# Editing a nanobody against thymidylate kinase

The target is thymidylate kinase: MTGTSPDLPRGHLIVFEGLDRSGKSTQCARLAHYLQSLGLKVHAHRFPDRSTAIGQMINSYLSGSSSQEDHAIHLLFSANRWEAADCIRELINSGTTVLIDRYYYSGCVYSAAKQNPTMDLAWCRHMEVGLPRPDLCLFLDVSAEDAAKRGGFGTERYEKQEMQDRVRELFAEMQTHQDEKEDIVRIDAGGPMEEVEQMIKETVQEKLRTKSQLGPLRSIRPW

The starting nanobody, numbered sequentially rather than by an antibody scheme: DVQLVESGGGLVQPGGSLRLSCAASGFTDNILDMGWFRQAPGKEREFIGAILWYPGIRFYAVSVKGRFTISRDNSKNTLYLQMNSLRPEDTAVYYCAAEAESVYSNSPIDDYWGQGTLVTVSS

Computed backbone of the complex, before any changes:
Amino acid sequence: MTGTSPDLPRGHLIVFEGLDRSGKSTQCARLAHYLQSLGLKVHAHRFPDRSTAIGQMINSYLSGSSSQEDHAIHLLFSANRWEAADCIRELINSGTTVLIDRYYYSGCVYSAAKQNPTMDLAWCRHMEVGLPRPDLCLFLDVSAEDAAKRGGFGTERYEKQEMQDRVRELFAEMQTHQDEKEDIVRIDAGGPMEEVEQMIKETVQEKLRTKSQLGPLRSIRPW
Amino acid sequence: DVQLVESGGGLVQPGGSLRLSCAASGFTDNILDMGWFRQAPGKEREFIGAILWYPGIRFYAVSVKGRFTISRDNSKNTLYLQMNSLRPEDTAVYYCAAEAESVYSNSPIDDYWGQGTLVTVSS
Repeated sequence: MTGTSPDLPRGHLIVFEGLDRSGKSTQCARLAHYLQSLGLKVHAHRFPDRSTAIGQMINSYLSGSSSQEDHAIHLLFSANRWEAADCIRELINSGTTVLIDRYYYSGCVYSAAKQNPTMDLAWCRHMEVGLPRPDLCLFLDVSAEDAAKRGGFGTERYEKQEMQDRVRELFAEMQTHQDEKEDIVRIDAGGPMEEVEQMIKETVQEKLRTKSQLGPLRSIRPW
Repeated sequence: DVQLVESGGGLVQPGGSLRLSCAASGFTDNILDMGWFRQAPGKEREFIGAILWYPGIRFYAVSVKGRFTISRDNSKNTLYLQMNSLRPEDTAVYYCAAEAESVYSNSPIDDYWGQGTLVTVSS
């Protein structure tokens, strides 16, 4: 049998998503440390993975050193996720919990935000079908109102604000679909970092407590 | 220990070019967006441009669009500003800025600023 035995508990696939300024990367690191302190095996990963050959092409694009056609760069981001898929499944099946900082949700939303009419959310999501499906996606939500109150050099850039607004809307649209609605738990990230951390811990603890009801790791389905 | 250090400023003739650098140290995994600002004598600080960490989109002030280009080298944690077709009104102290995630309770984002580098454009 190549599947997971009922006698060997698998790890969880947990994803962090949200806009920049949500505390996403810091909270991912804090959760990893917390789960390790409980004696769990944890592997943290971030997309894009810039260390691979595909990741190096993505990094050149992200750094402004190269340009890429919109569909082409989206496909490179998707391929970068696919090249990690077997490793993620192996870790999960061996009992390791995997934490991912940005996944296909970001990939779809930021590509669709370019407003290329041939690249709506559905098109962007097509090549993600079959990737490991998260057991839980923690969406760290900061309202436009709360983001505006935070100040900083980022709030002074008007074109950046328009982009962030489109991204926020696309994340909301994605969450109207059945599977994403089921998998995503919104975390109000507008408060102090310690309170956000506690909400995340409680959400994850509830997911872990019900692990005996967990079947094999699922795959992302078509819309 | 977080530092941003600008370099590359100097005296240049109108129509000339300069490349500014900003070396970032003391934060690696939590840098988000980076940008350039300038302040001319007696004037308020002016936004020049920025590059987003994800997905790498660049924004420019109207006053410099087409003449200035921002890029970054993530392996060196360095931000660049290529300035072409310089004009006397580009004379200013140029500042590098970065946003990074914070562990502080009331703001998940901290801003960091460099000390500035002087660019003088005159004949």

Every structure and binding outcome here comes from prediction, and none has been measured.

1. With G35I/F59E, the modelled interface deteriorates relative to the starting design. The edits add a branched side chain in CDR1 and exchange an aromatic ring for an acid in CDR2. Neither nanobody is placed reliably on the target, so contacts cannot explain the difference. The starting sequence remains the working design.

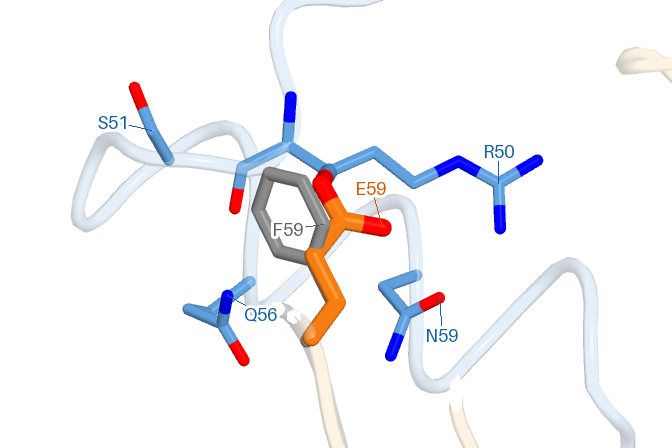
F59E near target R50, S51, Q56 and N59, with the old binder overlaid on the new pose, the old side chain gray, the new one orange and target residues blue. Only one of the repeated predictions is pictured each time, with dashes for its possible hydrogen bonds; a bond that most other predictions lack is treated as absent in the text.

2. P55K is expected to reduce affinity. A rigid proline in CDR2 gives way to a flexible, positively charged lysine. That could alter the loop's shape, but the binding pose is still too uncertain to support an explanation.

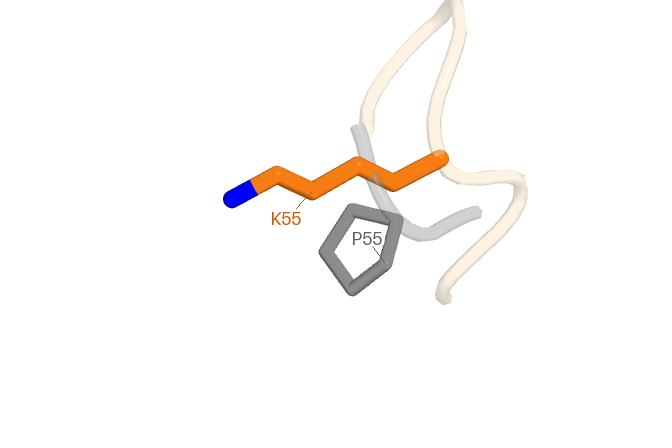
P55K, with the old binder overlaid on the new pose and no target residue close enough to draw.

3. Pairing two CDR2 edits, P55T/F59D, makes the modelled interface deteriorate. Both replace nonpolar side chains with polar ones. Without a dependable pose or a test of either edit alone, the cause stays open, and both are dropped.

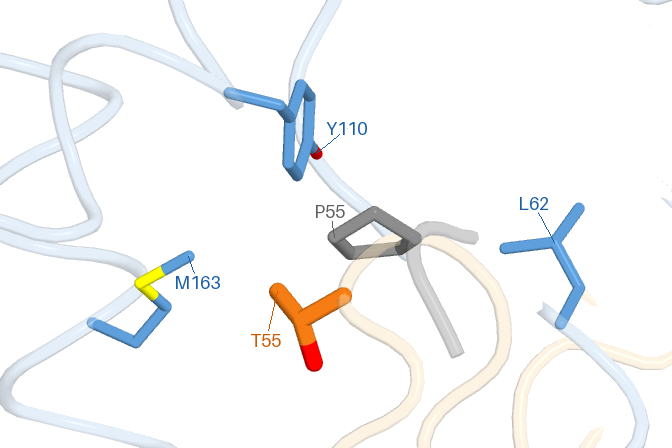
P55T with target L62, Y110 and M163.

4. Y104F/I109T leaves predicted affinity about the same. In this variant's CDR3, F104 grazes target R30 and T109 grazes target R21. Such marginal contacts seem to offer little, and the working design does not change.

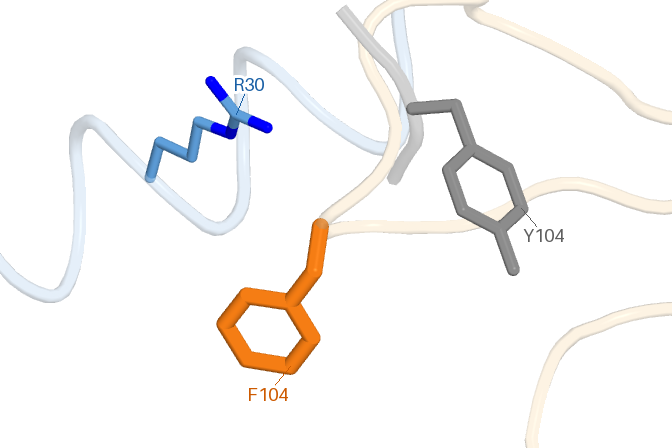
Y104F beside target R30, with the old binder overlaid on the new pose.

5. The modelled interface deteriorates with E101L. The edit removes a negative charge from CDR3 and puts a hydrophobic side chain in its place. No trustworthy pose shows what either residue touches, and the glutamate stays.

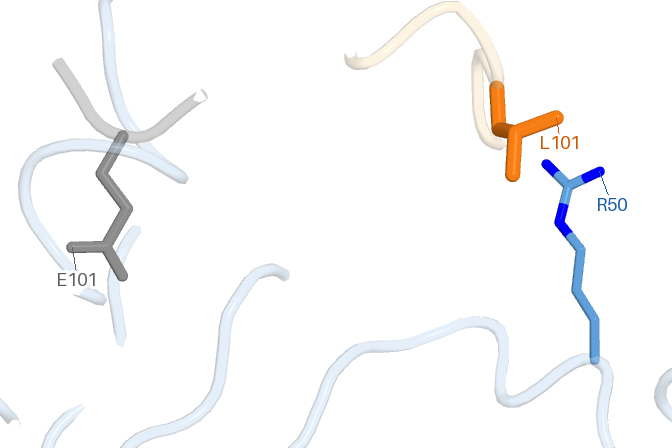
E101L near target R50, with the old binder overlaid on the new pose.

6. Y54W, in CDR2, is expected to reduce affinity. Tryptophan keeps the position aromatic, but it is bulkier and lacks tyrosine's hydroxyl. Either difference might matter, though the poses are too uncertain to tell.

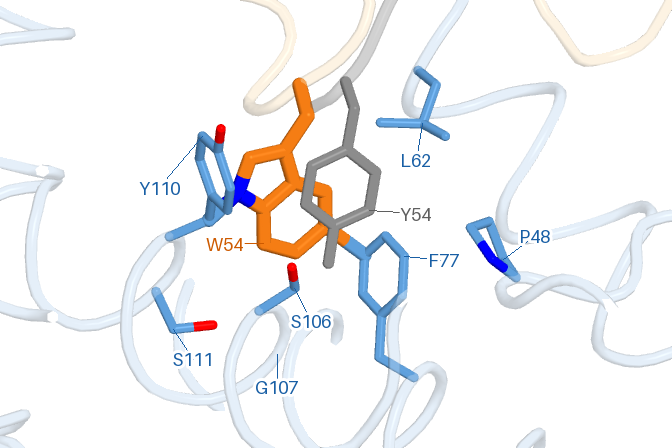
Y54W among target P48, L62, F77, S106, G107, Y110 and S111.

7. With W53M/P108V, the modelled interface improves greatly. The nanobody now takes up a defined position, with V108 in CDR3 resting against target R150 and M193, and M53 in CDR2 just brushing target R50 and L62. Valine is a reasonable partner for a methionine and the hydrocarbon stem of an arginine. Removing a bulky tryptophan or a constraining proline may also let the loops settle, but the two effects cannot be separated. Both edits enter the working design.

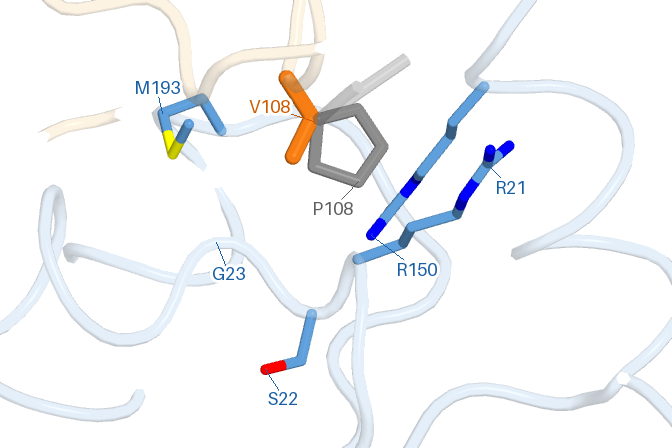
P108V with target R21, S22, G23, R150 and M193.

8. D111I is expected to enhance affinity. The old CDR3 aspartate lies against target G152 and hydrogen-bonds to its backbone, whereas the isoleucine finds no lasting partner, so local contacts do not explain the gain. The benefit may lie elsewhere: binder D29 gains a salt bridge to target R46, and binder F47, in the framework, meets target F153 and G154. An unfavorable approach between two acids, binder D33 and target D20, also disappears. I111 is carried forward.

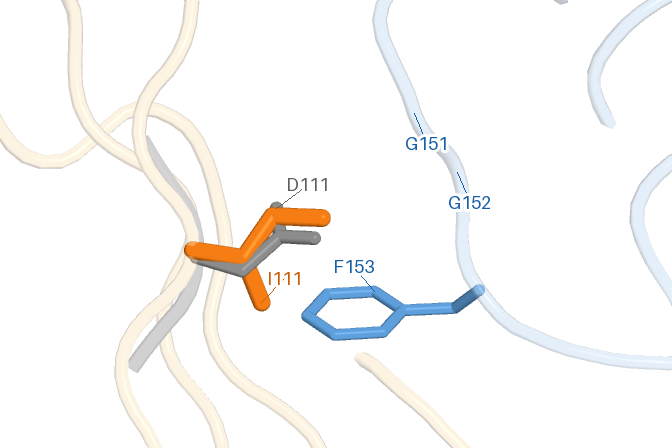
D111I beside target G151, G152 and F153.

9. After M53F, the modelled interface is about as good as before. In the working design, M53 now makes a backbone hydrogen bond to target R50, while phenylalanine only skims target R50 and L62. The ring appears to find no useful extra packing, so methionine stays.

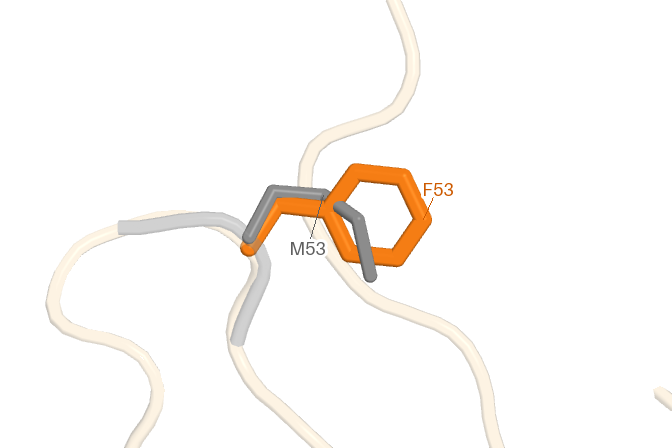
M53F, with no target residue near enough to be shown.

10. The modelled interface improves with D33E in CDR1. Aspartate forms salt bridges with target R21 and K160. Glutamate keeps the K160 bridge, swaps R21 for target R157, and still leans on target F153. Its extra methylene probably places the charge better among these basic residues. Nearby packing shifts too: binder L32, E99 and I111 settle against target D20, R21 and F153, respectively, while the D29 salt bridge and F47 contacts gained with D111I are lost. E33 joins the working design.

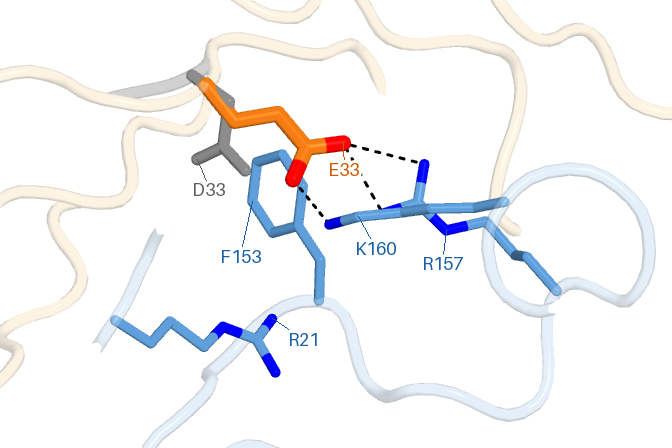
D33E with target R21, F153, R157 and K160.

11. Adding a methyl group to CDR2 through G56A is expected to reduce affinity. Alanine presses against target L62, which glycine hardly reaches. However, binder I51 loses its packing against target S63, and binder R72 loses a backbone hydrogen bond to target S65. Even a small side chain may nudge the binder away from this stretch of the target, and the edit is not kept.

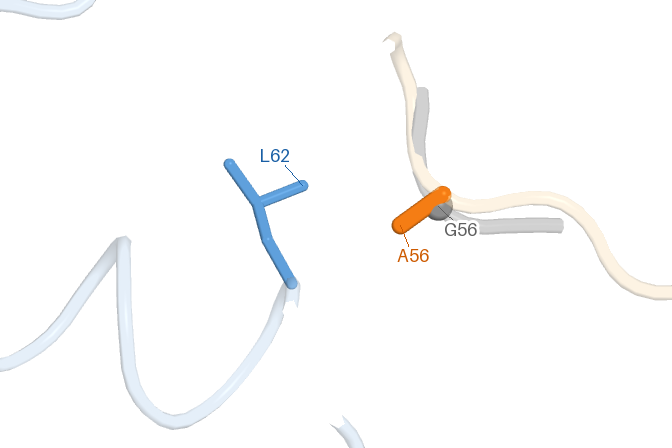
G56A next to target L62.

12. With G56L at the same position, the modelled interface deteriorates. Leucine reaches both Y61 and L62 on the target, but the same binder I51 and R72 contacts vanish, along with the one between binder L32 and target D20. Both replacements gain local packing at a cost elsewhere, which suggests that glycine's small size or backbone freedom matters here. G56 is retained.

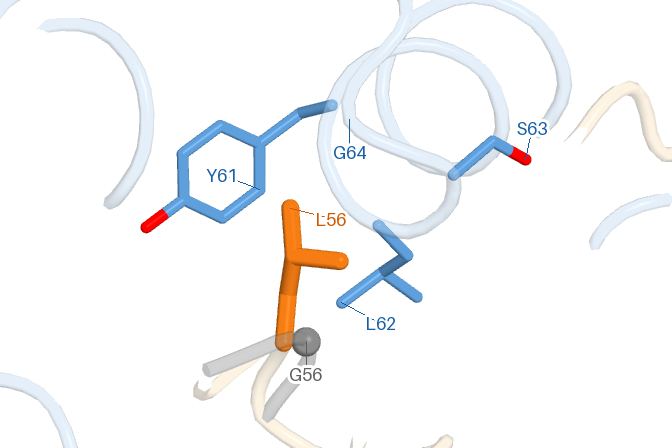
G56L with target Y61, L62, S63 and G64.

13. Y54D/V108L is expected to reduce affinity sharply, and the variant no longer has a reliable pose. In the working design, Y54 nestles among target P48, F77, R102, S106 and Y110, while V108 sits against target R150 and M193. A short, charged aspartate is plausibly a poor substitute for a ring in that partly aromatic pocket, and leucine may fit less well than valine. Neither edit is tested alone, so neither can take the blame, and both are discarded.

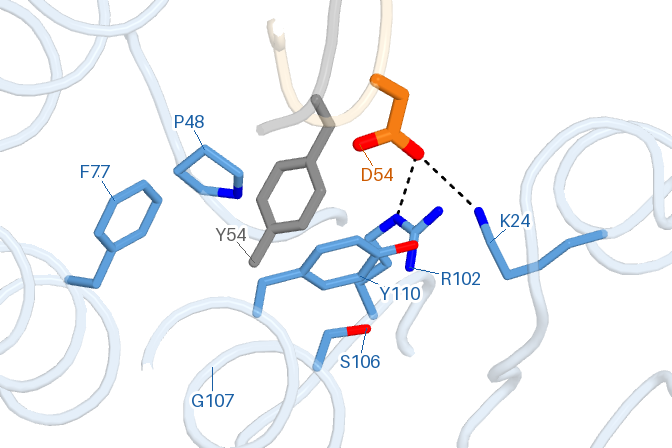
Y54D among target K24, P48, F77, R102, S106, G107 and Y110.

14. Predicted affinity holds roughly steady with M53E. A salt bridge to target R50 replaces the backbone hydrogen bond, and binder R72 no longer crowds the like charge of R50. Meanwhile, binder L32 and I111 lose their packing against target D20 and F153. The gains and losses may cancel, and the working design keeps M53.

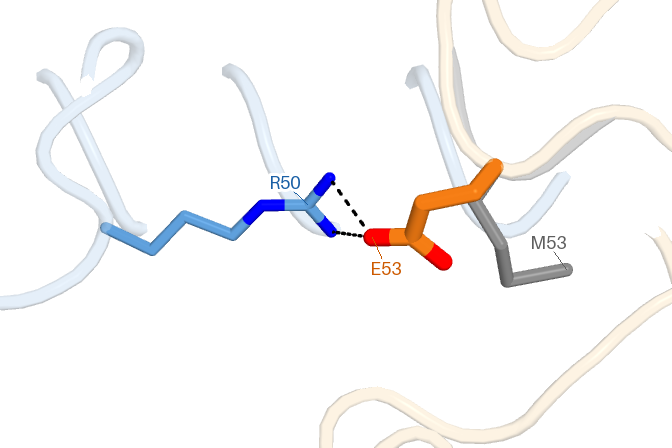
M53E beside target R50.

15. Under R58S/E101N, the modelled interface deteriorates severely. In CDR2, R58 makes only a glancing contact with target G64, and serine makes no stable one. In CDR3, E101 lies against target G23 and S25 and hydrogen-bonds to the backbone of K24, S25 and T26, as well as to T26 itself. Backbone NH groups arranged like this suit a carboxylate, and the shorter, neutral asparagine scarcely reaches S25 and T26. Binder I57 also parts from target M163. Losing the glutamate's network is a plausible cause, though the paired edits leave that unproven. Neither is kept.

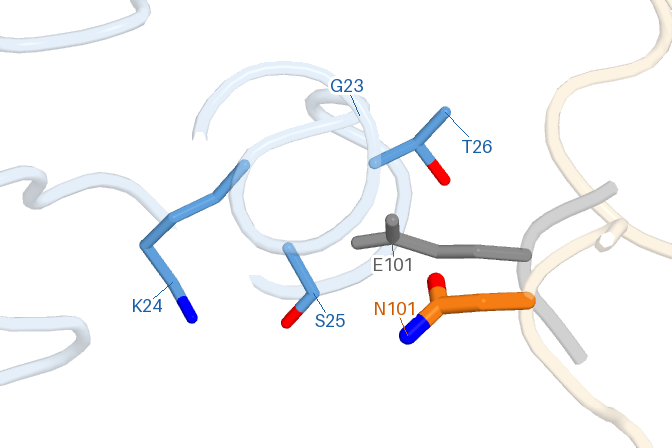
E101N with target G23, K24, S25 and T26.

The best design overall carries D33E/W53M/P108V/D111I. Its interface is modelled with confidence and improves greatly on the start.

Its sequence is: DVQLVESGGGLVQPGGSLRLSCAASGFTDNILEMGWFRQAPGKEREFIGAILMYPGIRFYAVSVKGRFTISRDNSKNTLYLQMNSLRPEDTAVYYCAAEAESVYSNSVIDIYWGQGTLVTVSS

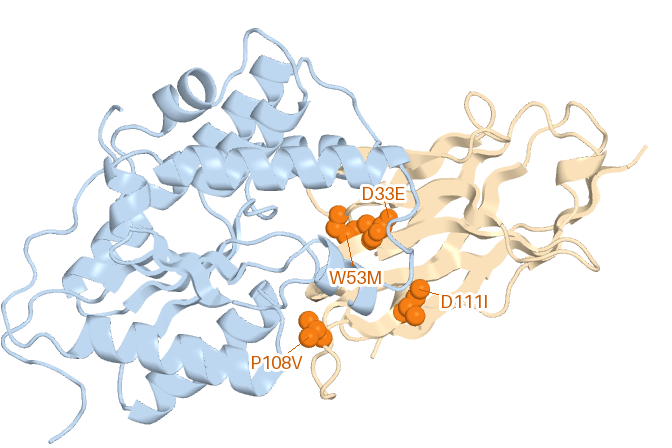
The final complex, with the target pale blue, the binder pale orange and side chains that differ from the start as orange spheres.

Against this target, the predictions favor well-placed acids on the binder. E101 engages the target backbone from K24 to T26, E99 pairs with target R21, and E33 reaches target R157 and K160, faring better than the shorter aspartate.

They also favor aromatic and hydrophobic packing. Binder Y54 occupies the pocket lined by target P48, F77 and Y110, with binder P55 alongside Y110 and binder F59 against target E159 and K160. V108, which arrives together with M53, covers target R150 and M193, and binder F37, A50, A97 and I111 gather around target F153. Binder position 53 is more forgiving, with methionine, phenylalanine and glutamate faring about equally.

The models argue against enlarging G56, even for extra local contact. Every variant that replaces Y54, P55, F59 or E101 also fares worse, although that evidence comes from paired edits or uncertain poses. Keeping those residues and leaving the glycine small is the course the predictions support.